# Shaping a nanobody against an immunity protein 45 domain

The surface this binder covers is made almost entirely of loops, where prolines and aromatic rings lie among charged side chains. It belongs to an Immunity protein 45 domain-containing protein, and the binder is a 112-residue nanobody. All structures and binding outcomes here are computed predictions rather than measurements.

Target sequence: MKWGRLIDFPDEPLPRGTLLKFPAKYPFESIVVLMVCEQIGEKDKWLHGLVTITGHKAGINPLQLLPAESSYSRGSAALSRTWLVENWEHWCYPDCDVRDVLTRSPLAAEEL

Starting nanobody: EVQLVESGGGLVQAGGSLRLSCVASGITSSLDNMAWYRQPPGNERDWVATIFGDELYYADSVKGRFTVSRDNAKNTLYLQMNSLEPEDTATYYCWDRYDGIWGQGTLVTVSS

Structure prediction before any mutation:
């Protein structure tokens, strides 16, 4: 199975291109998929963003920038899974319990 | 279809080294999206290391002591383990991060 619950994965970092899928409510579509992206701008910090990649909101809204502590470790281009689980409500989508968030590796071109 | 077979485990004294192998068969993608996990006796599986493209990630407990490599001609992923400690005692698994396939594991026992 390519999708698994975010909370069931071991403490493996989430590299760029990782997908997060979760149920959502109006004004979003019923299912939203976000992609983990590298930050824009700051030289000494890894900042991550989440971009919507599905539905009529794909690419329209700004990249959701996450704070520097969201990085797995200093100098890492990967998002901390532990941080994301602990901070989902504040930084991501509070109307979805983090236990309902699914994650998977980046899409391969063969899937499209 | 996809099968992963780990080997190279055994009994080793603290301070010693082992190299584990994970031979993949039936795989249609390269060995560029794989991970190593370990399960200490009586405990949950712990993440050890991930290879994603040309990026390598390591758990803090093994960083500097363990190295992941691959030989695409042999369809084999390796885990070189140096400076082994009794706390490294576990069954080691390779994991295909794309399809979510686990190997059967190879036991490593580190004696003091």
């Amino acid at each position: 199975m390519k999708w698994g619950r975010l909370i069931d994965f071991p403490d493996e970092p989430l590299p760029r291109g990782t997908l997060l899928k979760f149920p959502a409510k109006y004004p979003f579509e019923s299912i939203v998929v976000l992609m983990v992206c590298e930050q824009i701008g700051e030289k000494d910090k890894w900042l991550h963003g989440l971009v919507t990649i599905t539905g009529h909101k794909a690419g329209i809204n700004p990249l959701q920038l996450l704070p520097a502590e969201s990085s797995y470790s200093r100098g890492s281009a990967a998002l901390s899974r532990t941080w994301l689980v602990e901070n989902w409500e504040h930084w991501c989508y509070p109307d979805c319990d983090v236990r309902d968030v699914l994650t998977r590796s980046p899409l391969a071109a063969e899937e499209l | 279809e996809v099968q992963l077979v780990e080997s190279g485990g055994g009994l080793v004294q603290a301070g010693g080294s082992l190299r584990l192998s994970c031979v993949a068969s039936g795989i249609t993608s390269s060995l560029d999206n794989m991970a190593w996990y370990r399960q200490p006796p009586g405990n949950e599986r712990d993440w050890v290391a991930t290879i994603f493209g040309d990026e390598l990630y390591y758990a803090d407990s093994v960083k500097g002591r363990f190295t992941v490599s691959r030989d695409n001609a042999k369809n084999t992923l390796y885990l070189q383990m140096n400076s082994l400690e009794p706390e490294d005692t576990a069954t080691y698994y390779c994991w295909d991060r794309y399809d979510g396939i686990w190997g059967q594991g190879t036991l490593v026992t580190v004696s003091s």

Numbering runs sequentially along each chain, not by an antibody scheme. Target residues are always marked as such, and all others are the binder's.

At the start, framework Tyr37 and CDR2 Thr50 hydrogen-bond to target Glu12, which also forms a salt bridge with CDR3 Arg97. Framework Trp47 rests against target Asp11, Glu12, Pro13 and Tyr72. Each mutant is built from the running best and compared with it.

## Phe52 to Leu, Tyr57 to Leu, Tyr98 to Trp

Gain, loss or no change from these three substitutions? A predicted loss.

In CDR2, Phe52 originally covers target Pro15 and Pro106, and Tyr57 covers target Pro13 and Ala78. In CDR3, Tyr98 hydrogen-bonds to target Glu111. Flat rings suit proline surfaces, so the leucines may fit less well, but the mutant has no reliable placement to confirm this.

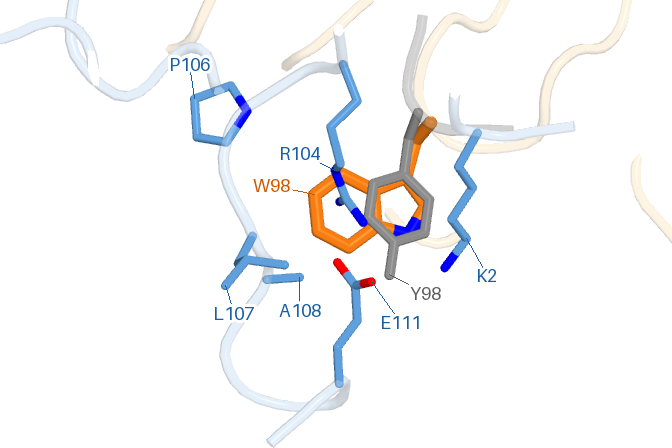
Tyr98 to Trp overlaid on the earlier pose, with the old side chain gray, the new one orange, and target residues including Ala108 and Glu111 blue. These views use one predicted model apiece and draw its polar contacts as dashes; the text follows the consensus of the predictions, so the two can differ.

## Glu55 to Thr, Trp95 to Phe

What is the expected effect of Glu55 to Thr with Trp95 to Phe? They are expected to diminish binding.

Glu55 in CDR2 forms a salt bridge with target Arg16, whereas Trp95 in CDR3 has no steady partner. The mutant's pose is uncertain, but neutral threonine cannot preserve the charge pair, a plausible cost.

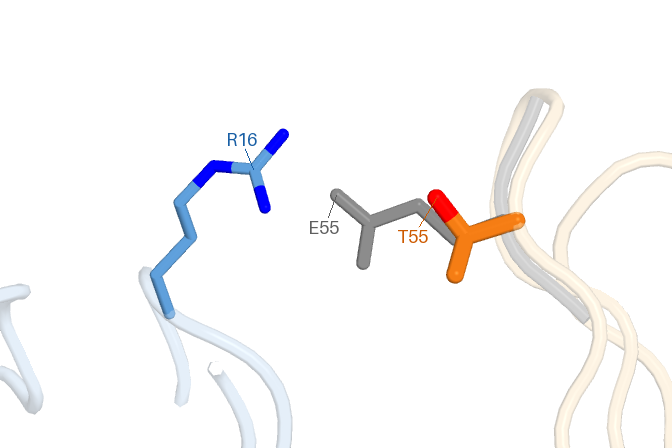
Glu55 to Thr beside target Arg16.

## Ala35 to Val, Tyr58 to Thr, Asp99 to Tyr

Is predicted binding increased, decreased or unchanged by this trio? Decreased.

The original residues only graze the surface: CDR1 Ala35 at target Glu12, CDR2 Tyr58 at target Tyr72, and CDR3 Asp99 at target Met1 and Lys2. With no dependable pose for the mutant, these light contacts leave the loss unexplained.

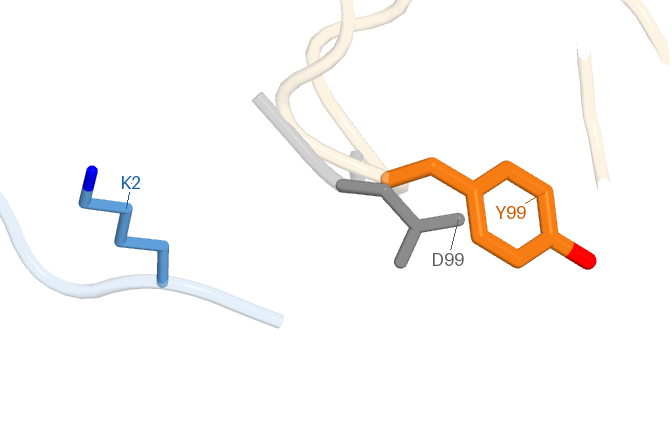
Asp99 to Tyr beside target Lys2.

## Ala59 to Asp, Arg97 to Tyr

What's the binding outcome of Ala59 to Asp with Arg97 to Tyr? A predicted reduction.

Ala59 in CDR2 merely brushes target Tyr72, but Arg97 pairs with target Glu12 and makes a backbone hydrogen bond to target Ser105. The mutant cannot be placed confidently. Removing a positive charge beside the glutamate is the likelier cause.

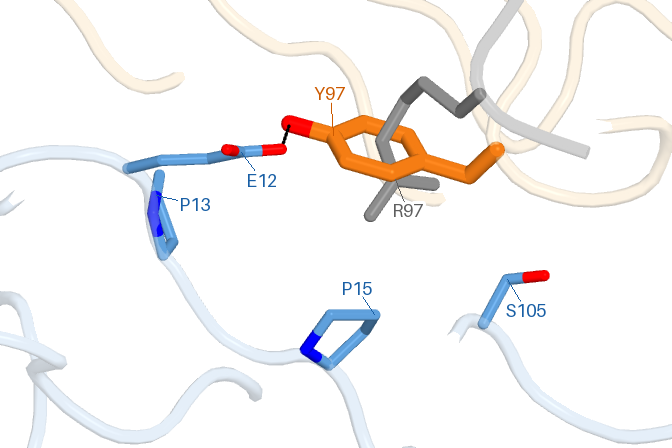
Arg97 to Tyr near target Glu12, Pro13, Pro15 and Ser105.

## Ala35 to Phe, Tyr57 to Phe

What happens to modelled binding with these two phenylalanines? Decline.

Phe57 keeps the ring that meets target Pro13 and Ala78, losing only a hydroxyl. Phe35 adds much more bulk where alanine just reaches target Glu12. Crowding is possible, though the new contacts are unresolved.

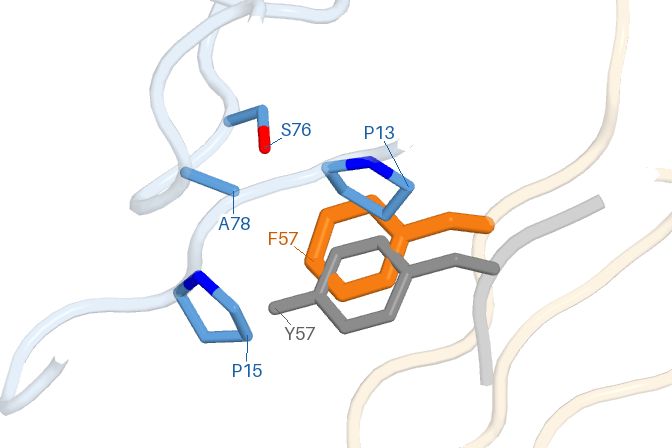
Tyr57 to Phe near target Pro13, Pro15 and Ala78.

## Tyr57 to Arg, Tyr58 to Phe, Tyr98 to Lys

Tighter or looser binding after these substitutions? Looser, the prediction says.

Flexible, charged chains replace the rings lying against target Pro13 and Ala78 (Tyr57) and target Ala108 and Glu111 (Tyr98), while position 58 loses its hydroxyl. Poorer packing may contribute, but no trustworthy pose emerges. The starting design remains the running best.

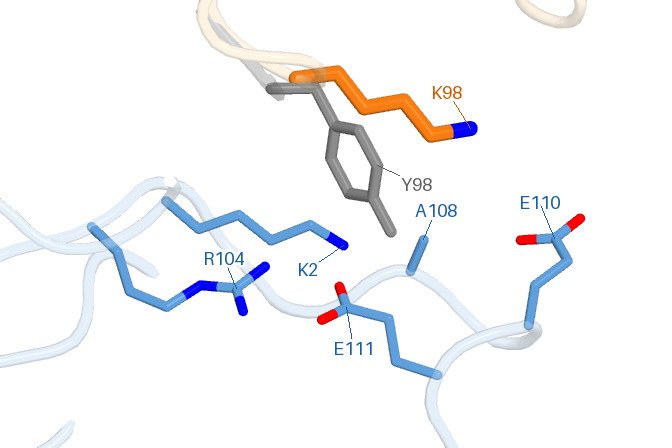
Tyr98 to Lys overlaid on the earlier pose, near target Ala108, Glu110 and Glu111.

## Tyr57 to Trp, Gly100 to Arg

Gain, loss or no change from Tyr57 to Trp with Gly100 to Arg? A large predicted gain.

The broader ring of Trp57 keeps target Pro13 and Ala78 and adds Pro15. In CDR3, Gly100 scarcely reaches target Met1, whereas Arg100 lies along target Lys2, Trp3, Gly4 and Phe9. Arginine's long chain and flat charged tip suit aromatic neighbours.

Asp99 also gains a salt bridge to target Lys2, while Trp47 loses target Asp11. Wider coverage probably explains the gain, though neither substitution can take sole credit. Both carry forward.

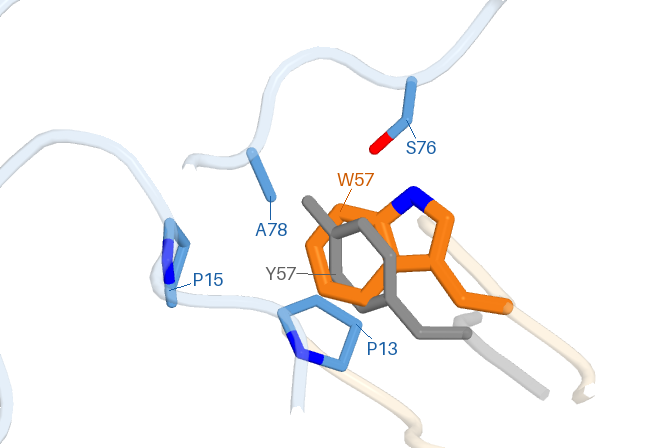
Tyr57 to Trp near target Pro13, Pro15 and Ala78.

## Arg97 to Tyr, Tyr98 to Trp, Asp99 to Gly

What effect should we expect from this CDR3 rewrite? It is expected to diminish binding sharply.

In the running best, Arg97 contacts target Pro15 and Ser105, Tyr98 hydrogen-bonds to target Glu111, and Asp99 pairs with target Lys2. The mutant has no convincing pose. Changing all three may strip away the loop's support, with glycine adding flexibility.

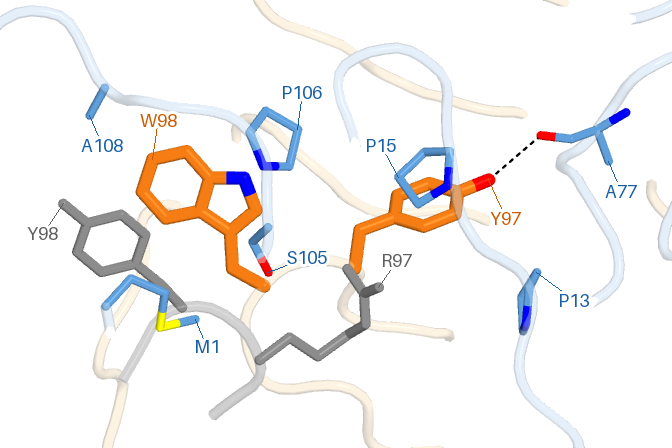
Arg97 to Tyr and Tyr98 to Trp near target Pro15, Ser105 and Ala108.

## Ser30 to Gly, Glu55 to Asp, Trp57 to Met

Do these substitutions leave computed binding increased, decreased or unchanged? Increased.

Position 30 in CDR1 has no steady contact before or after. The shorter Asp55 retains the salt bridge to target Arg16, and Met57 keeps target Pro13 while giving up Pro15 and Ala78. The contacts alone do not explain the improvement. All three substitutions join the running best.

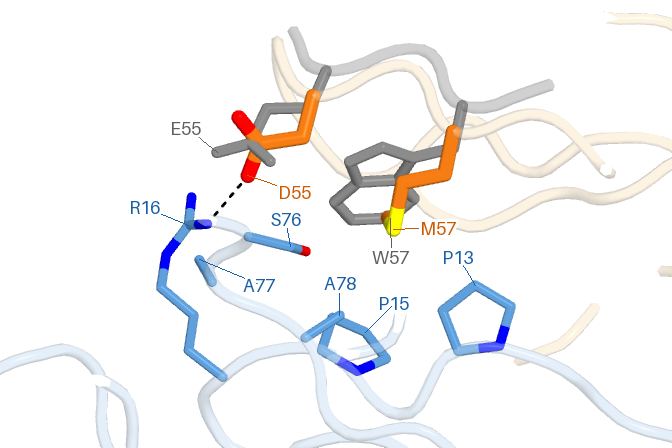
Trp57 to Met and Glu55 to Asp near target Pro13, Pro15 and Arg16.

## Tyr58 to Met, Tyr98 to Gln, Arg100 to Leu

What's the binding outcome of this combination? A modelled reduction.

Met58 preserves a backbone hydrogen bond to target Tyr72. Gln98 only skims the surface, losing tyrosine's packing and its hydrogen bond to target Glu111. Leu100 holds target Lys2 but releases Trp3 and Phe9. These losses seem to outweigh a hydrogen bond gained between Thr50 and target Glu12.

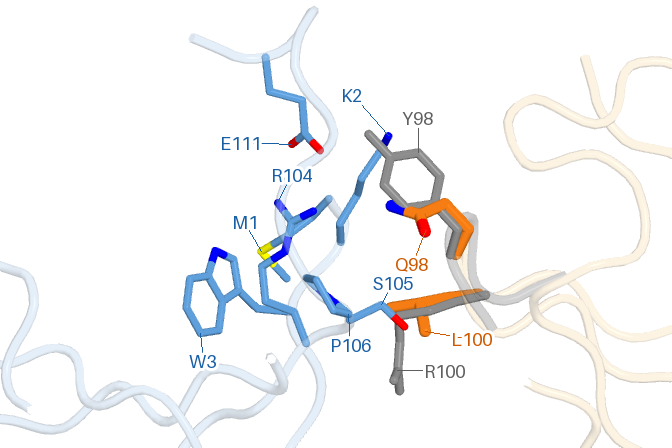
Tyr98 to Gln and Arg100 to Leu near target Lys2, Trp3 and Glu111.

## Met57 to Tyr, Arg97 to Gln, Arg100 to Gly

Which word describes this mutant's predicted binding? Decline, and a steep one.

Positions 57 and 100 revert to their starting residues. Glycine has no side chain to cover target Lys2, Trp3 and Phe9, and neutral Gln97 cannot form the salt bridge to target Glu12. Both losses plausibly matter, although the mutant's placement is uncertain.

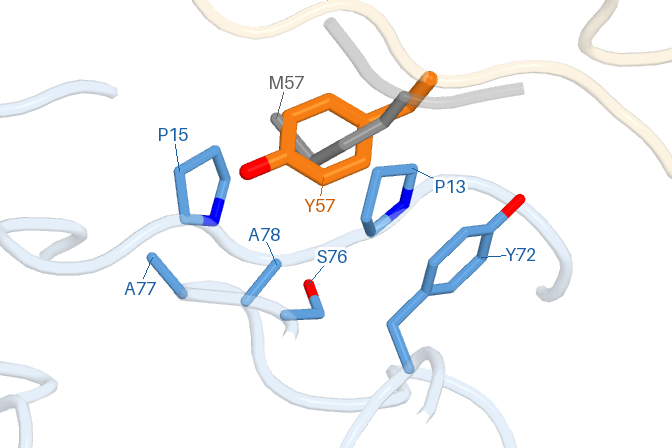
Met57 to Tyr near target Pro13, Tyr72 and Ala78.

## Trp95 to Ser, Tyr98 to Pro, Asp99 to Leu

Tighter or looser after these CDR3 substitutions? Predicted to be tighter.

Ser95 gives up tryptophan's contact with target Phe9, which framework Arg45 now meets. Pro98 rests on target Ser105 in place of Lys2, Ala108 and Glu111, and Leu99 forfeits the salt bridge to target Lys2. Arg97 loses its contacts with target Pro15 and Ser105 and sits near the like-charged target Arg81.

So many losses do not explain a gain, though proline may stiffen the loop in a useful shape. All three substitutions carry forward.

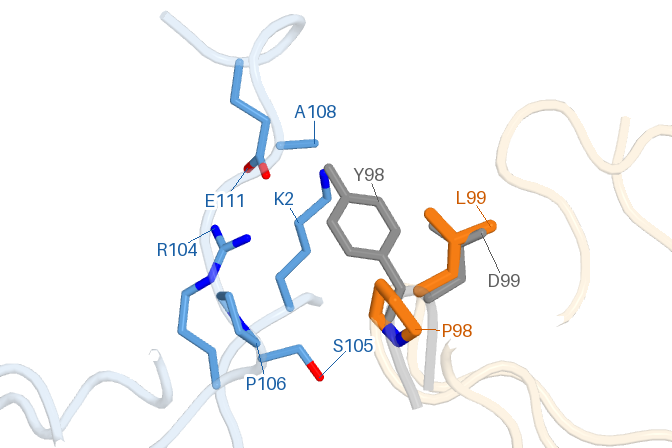
Tyr98 to Pro and Asp99 to Leu near target Lys2, Ser105 and Glu111.

## Arg97 to Asn, Arg100 to Glu

Gain, loss or no change from replacing both arginines? A large predicted loss.

Arg97 pairs with target Glu12, while Arg100 hydrogen-bonds to the backbone of target Met1 and lies against target Lys2 and Trp3. No reliable pose remains, but both replacements are shorter and neither is positive, so they probably cannot fill these roles.

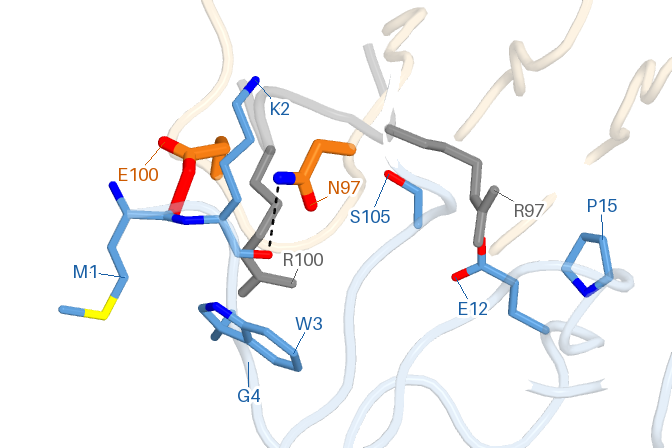
Arg97 to Asn and Arg100 to Glu near target Met1, Trp3 and Glu12.

## Met57 to Phe, Arg97 to Thr, Pro98 to His

What is the expected effect of these three? Greatly diminished binding.

Phe57 adds target Ala78 to methionine's contacts, and His98 hydrogen-bonds to target Ser105 and Glu111. However, Thr97 loses the salt bridge to target Glu12, a likely cost. Hydrogen bonds from Asn33 to target Ser105 and from Arg100 to target Met1 also disappear.

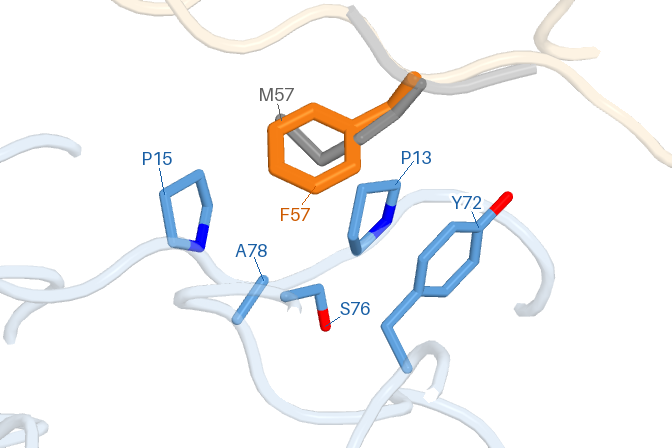
Met57 to Phe near target Pro13, Tyr72 and Ala78.

## Asn33 to Tyr, Met57 to Phe, Arg100 to Gln

Is modelled binding increased, decreased or unchanged in this mutant? Decreased.

In CDR1, Tyr33 trades the hydrogen bond to target Ser105 for packing against target Pro15, Ser105 and Pro106. Phe57 again adds target Ala78. Gln100 bonds to the backbone of target Lys2 instead of Met1 and leaves target Trp3. The added ring contacts apparently fail to compensate.

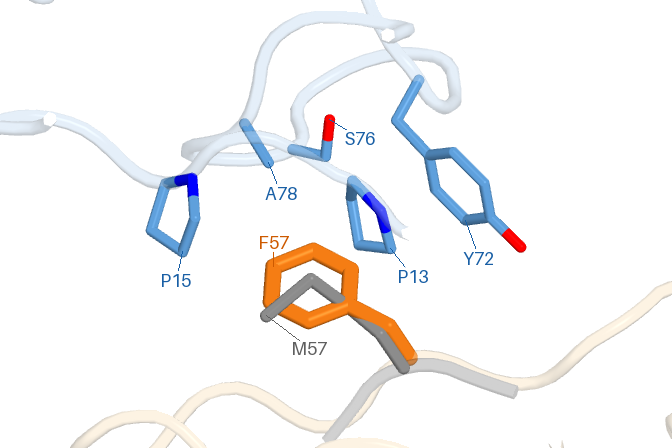
Met57 to Phe beside target Pro13, Pro15 and Tyr72.

## Met57 to Phe, Pro98 to Tyr, Arg100 to Lys

What's the outcome for binding with this set? A computed reduction.

Phe57 adds target Ala78, Tyr98 adds target Pro106, and Arg97 regains its backbone hydrogen bond to target Ser105. Lys100 keeps the charge and packing but loses the bond to target Met1. That loss, the removal of proline's rigidity or a poorer fit of phenylalanine could each be responsible.

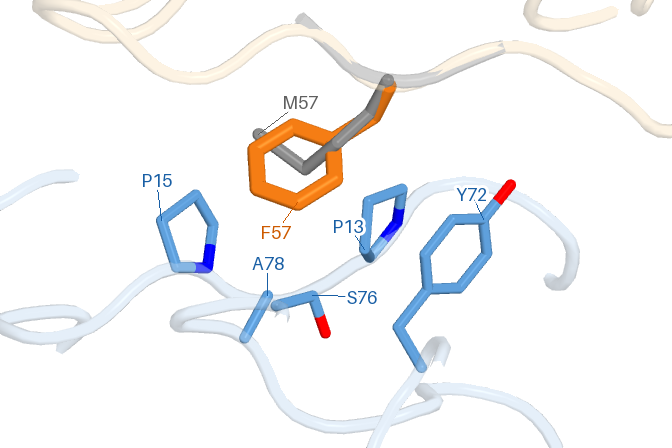
Met57 to Phe among target Pro13, Tyr72, Ser76 and Ala78.

## Met57 to Glu, Pro98 to Arg, Leu99 to Phe

How does predicted binding respond to these substitutions? Decline, by a wide margin.

Glu57 keeps target Pro13 and Tyr72 and hydrogen-bonds to target Ser76. Arg98 trades packing on target Ser105 for a salt bridge to target Glu110, while Phe99, like leucine, hardly engages. The new bonds do not explain the loss, but partly burying a charge at 57 or loosening CDR3 might.

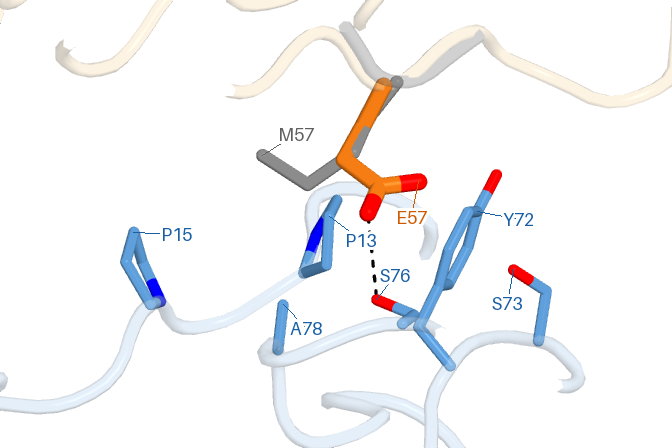
Met57 to Glu near target Pro13, Tyr72 and Ser76.

## What the target asks of a binder

The best design overall combines Ser30 to Gly, Glu55 to Asp, Trp95 to Ser, Tyr98 to Pro, Asp99 to Leu, Gly100 to Arg and, by way of tryptophan, Tyr57 to Met. It is predicted to bind far better than the start, with moderate confidence in its interface.

Final sequence: EVQLVESGGGLVQAGGSLRLSCVASGITSGLDNMAWYRQPPGNERDWVATIFGDDLMYADSVKGRFTVSRDNAKNTLYLQMNSLEPEDTATYYCSDRPLRIWGQGTLVTVSS

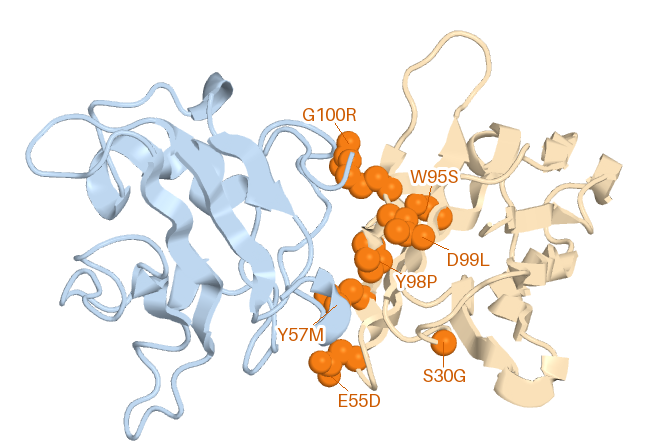
The final complex, with the target pale blue, the binder pale orange, and side chains that differ from the start as orange spheres.

The predictions favor arginine at 97, facing target Glu12, and at 100, along the target's N-terminus. They also favor an acidic residue at 55 opposite target Arg16, and an uncharged, hydrophobic one such as methionine at 57 against target Pro13. Around target Ser105, they favor a hydrogen-bonding Asn33 and a compact Pro98.

Aromatic residues supply much of the remaining modelled interface: Tyr37 at target Phe9 and Glu12, Trp47 at target Pro13 and Tyr72, Phe52 at target Pro15 and Pro106, and Trp102 at target Phe9.

The predictions disfavor replacing either arginine, neutralizing position 55 or putting a charge at 57, and they do not reliably reward extra contacts. Because every mutant combines substitutions, each of these preferences remains an inference.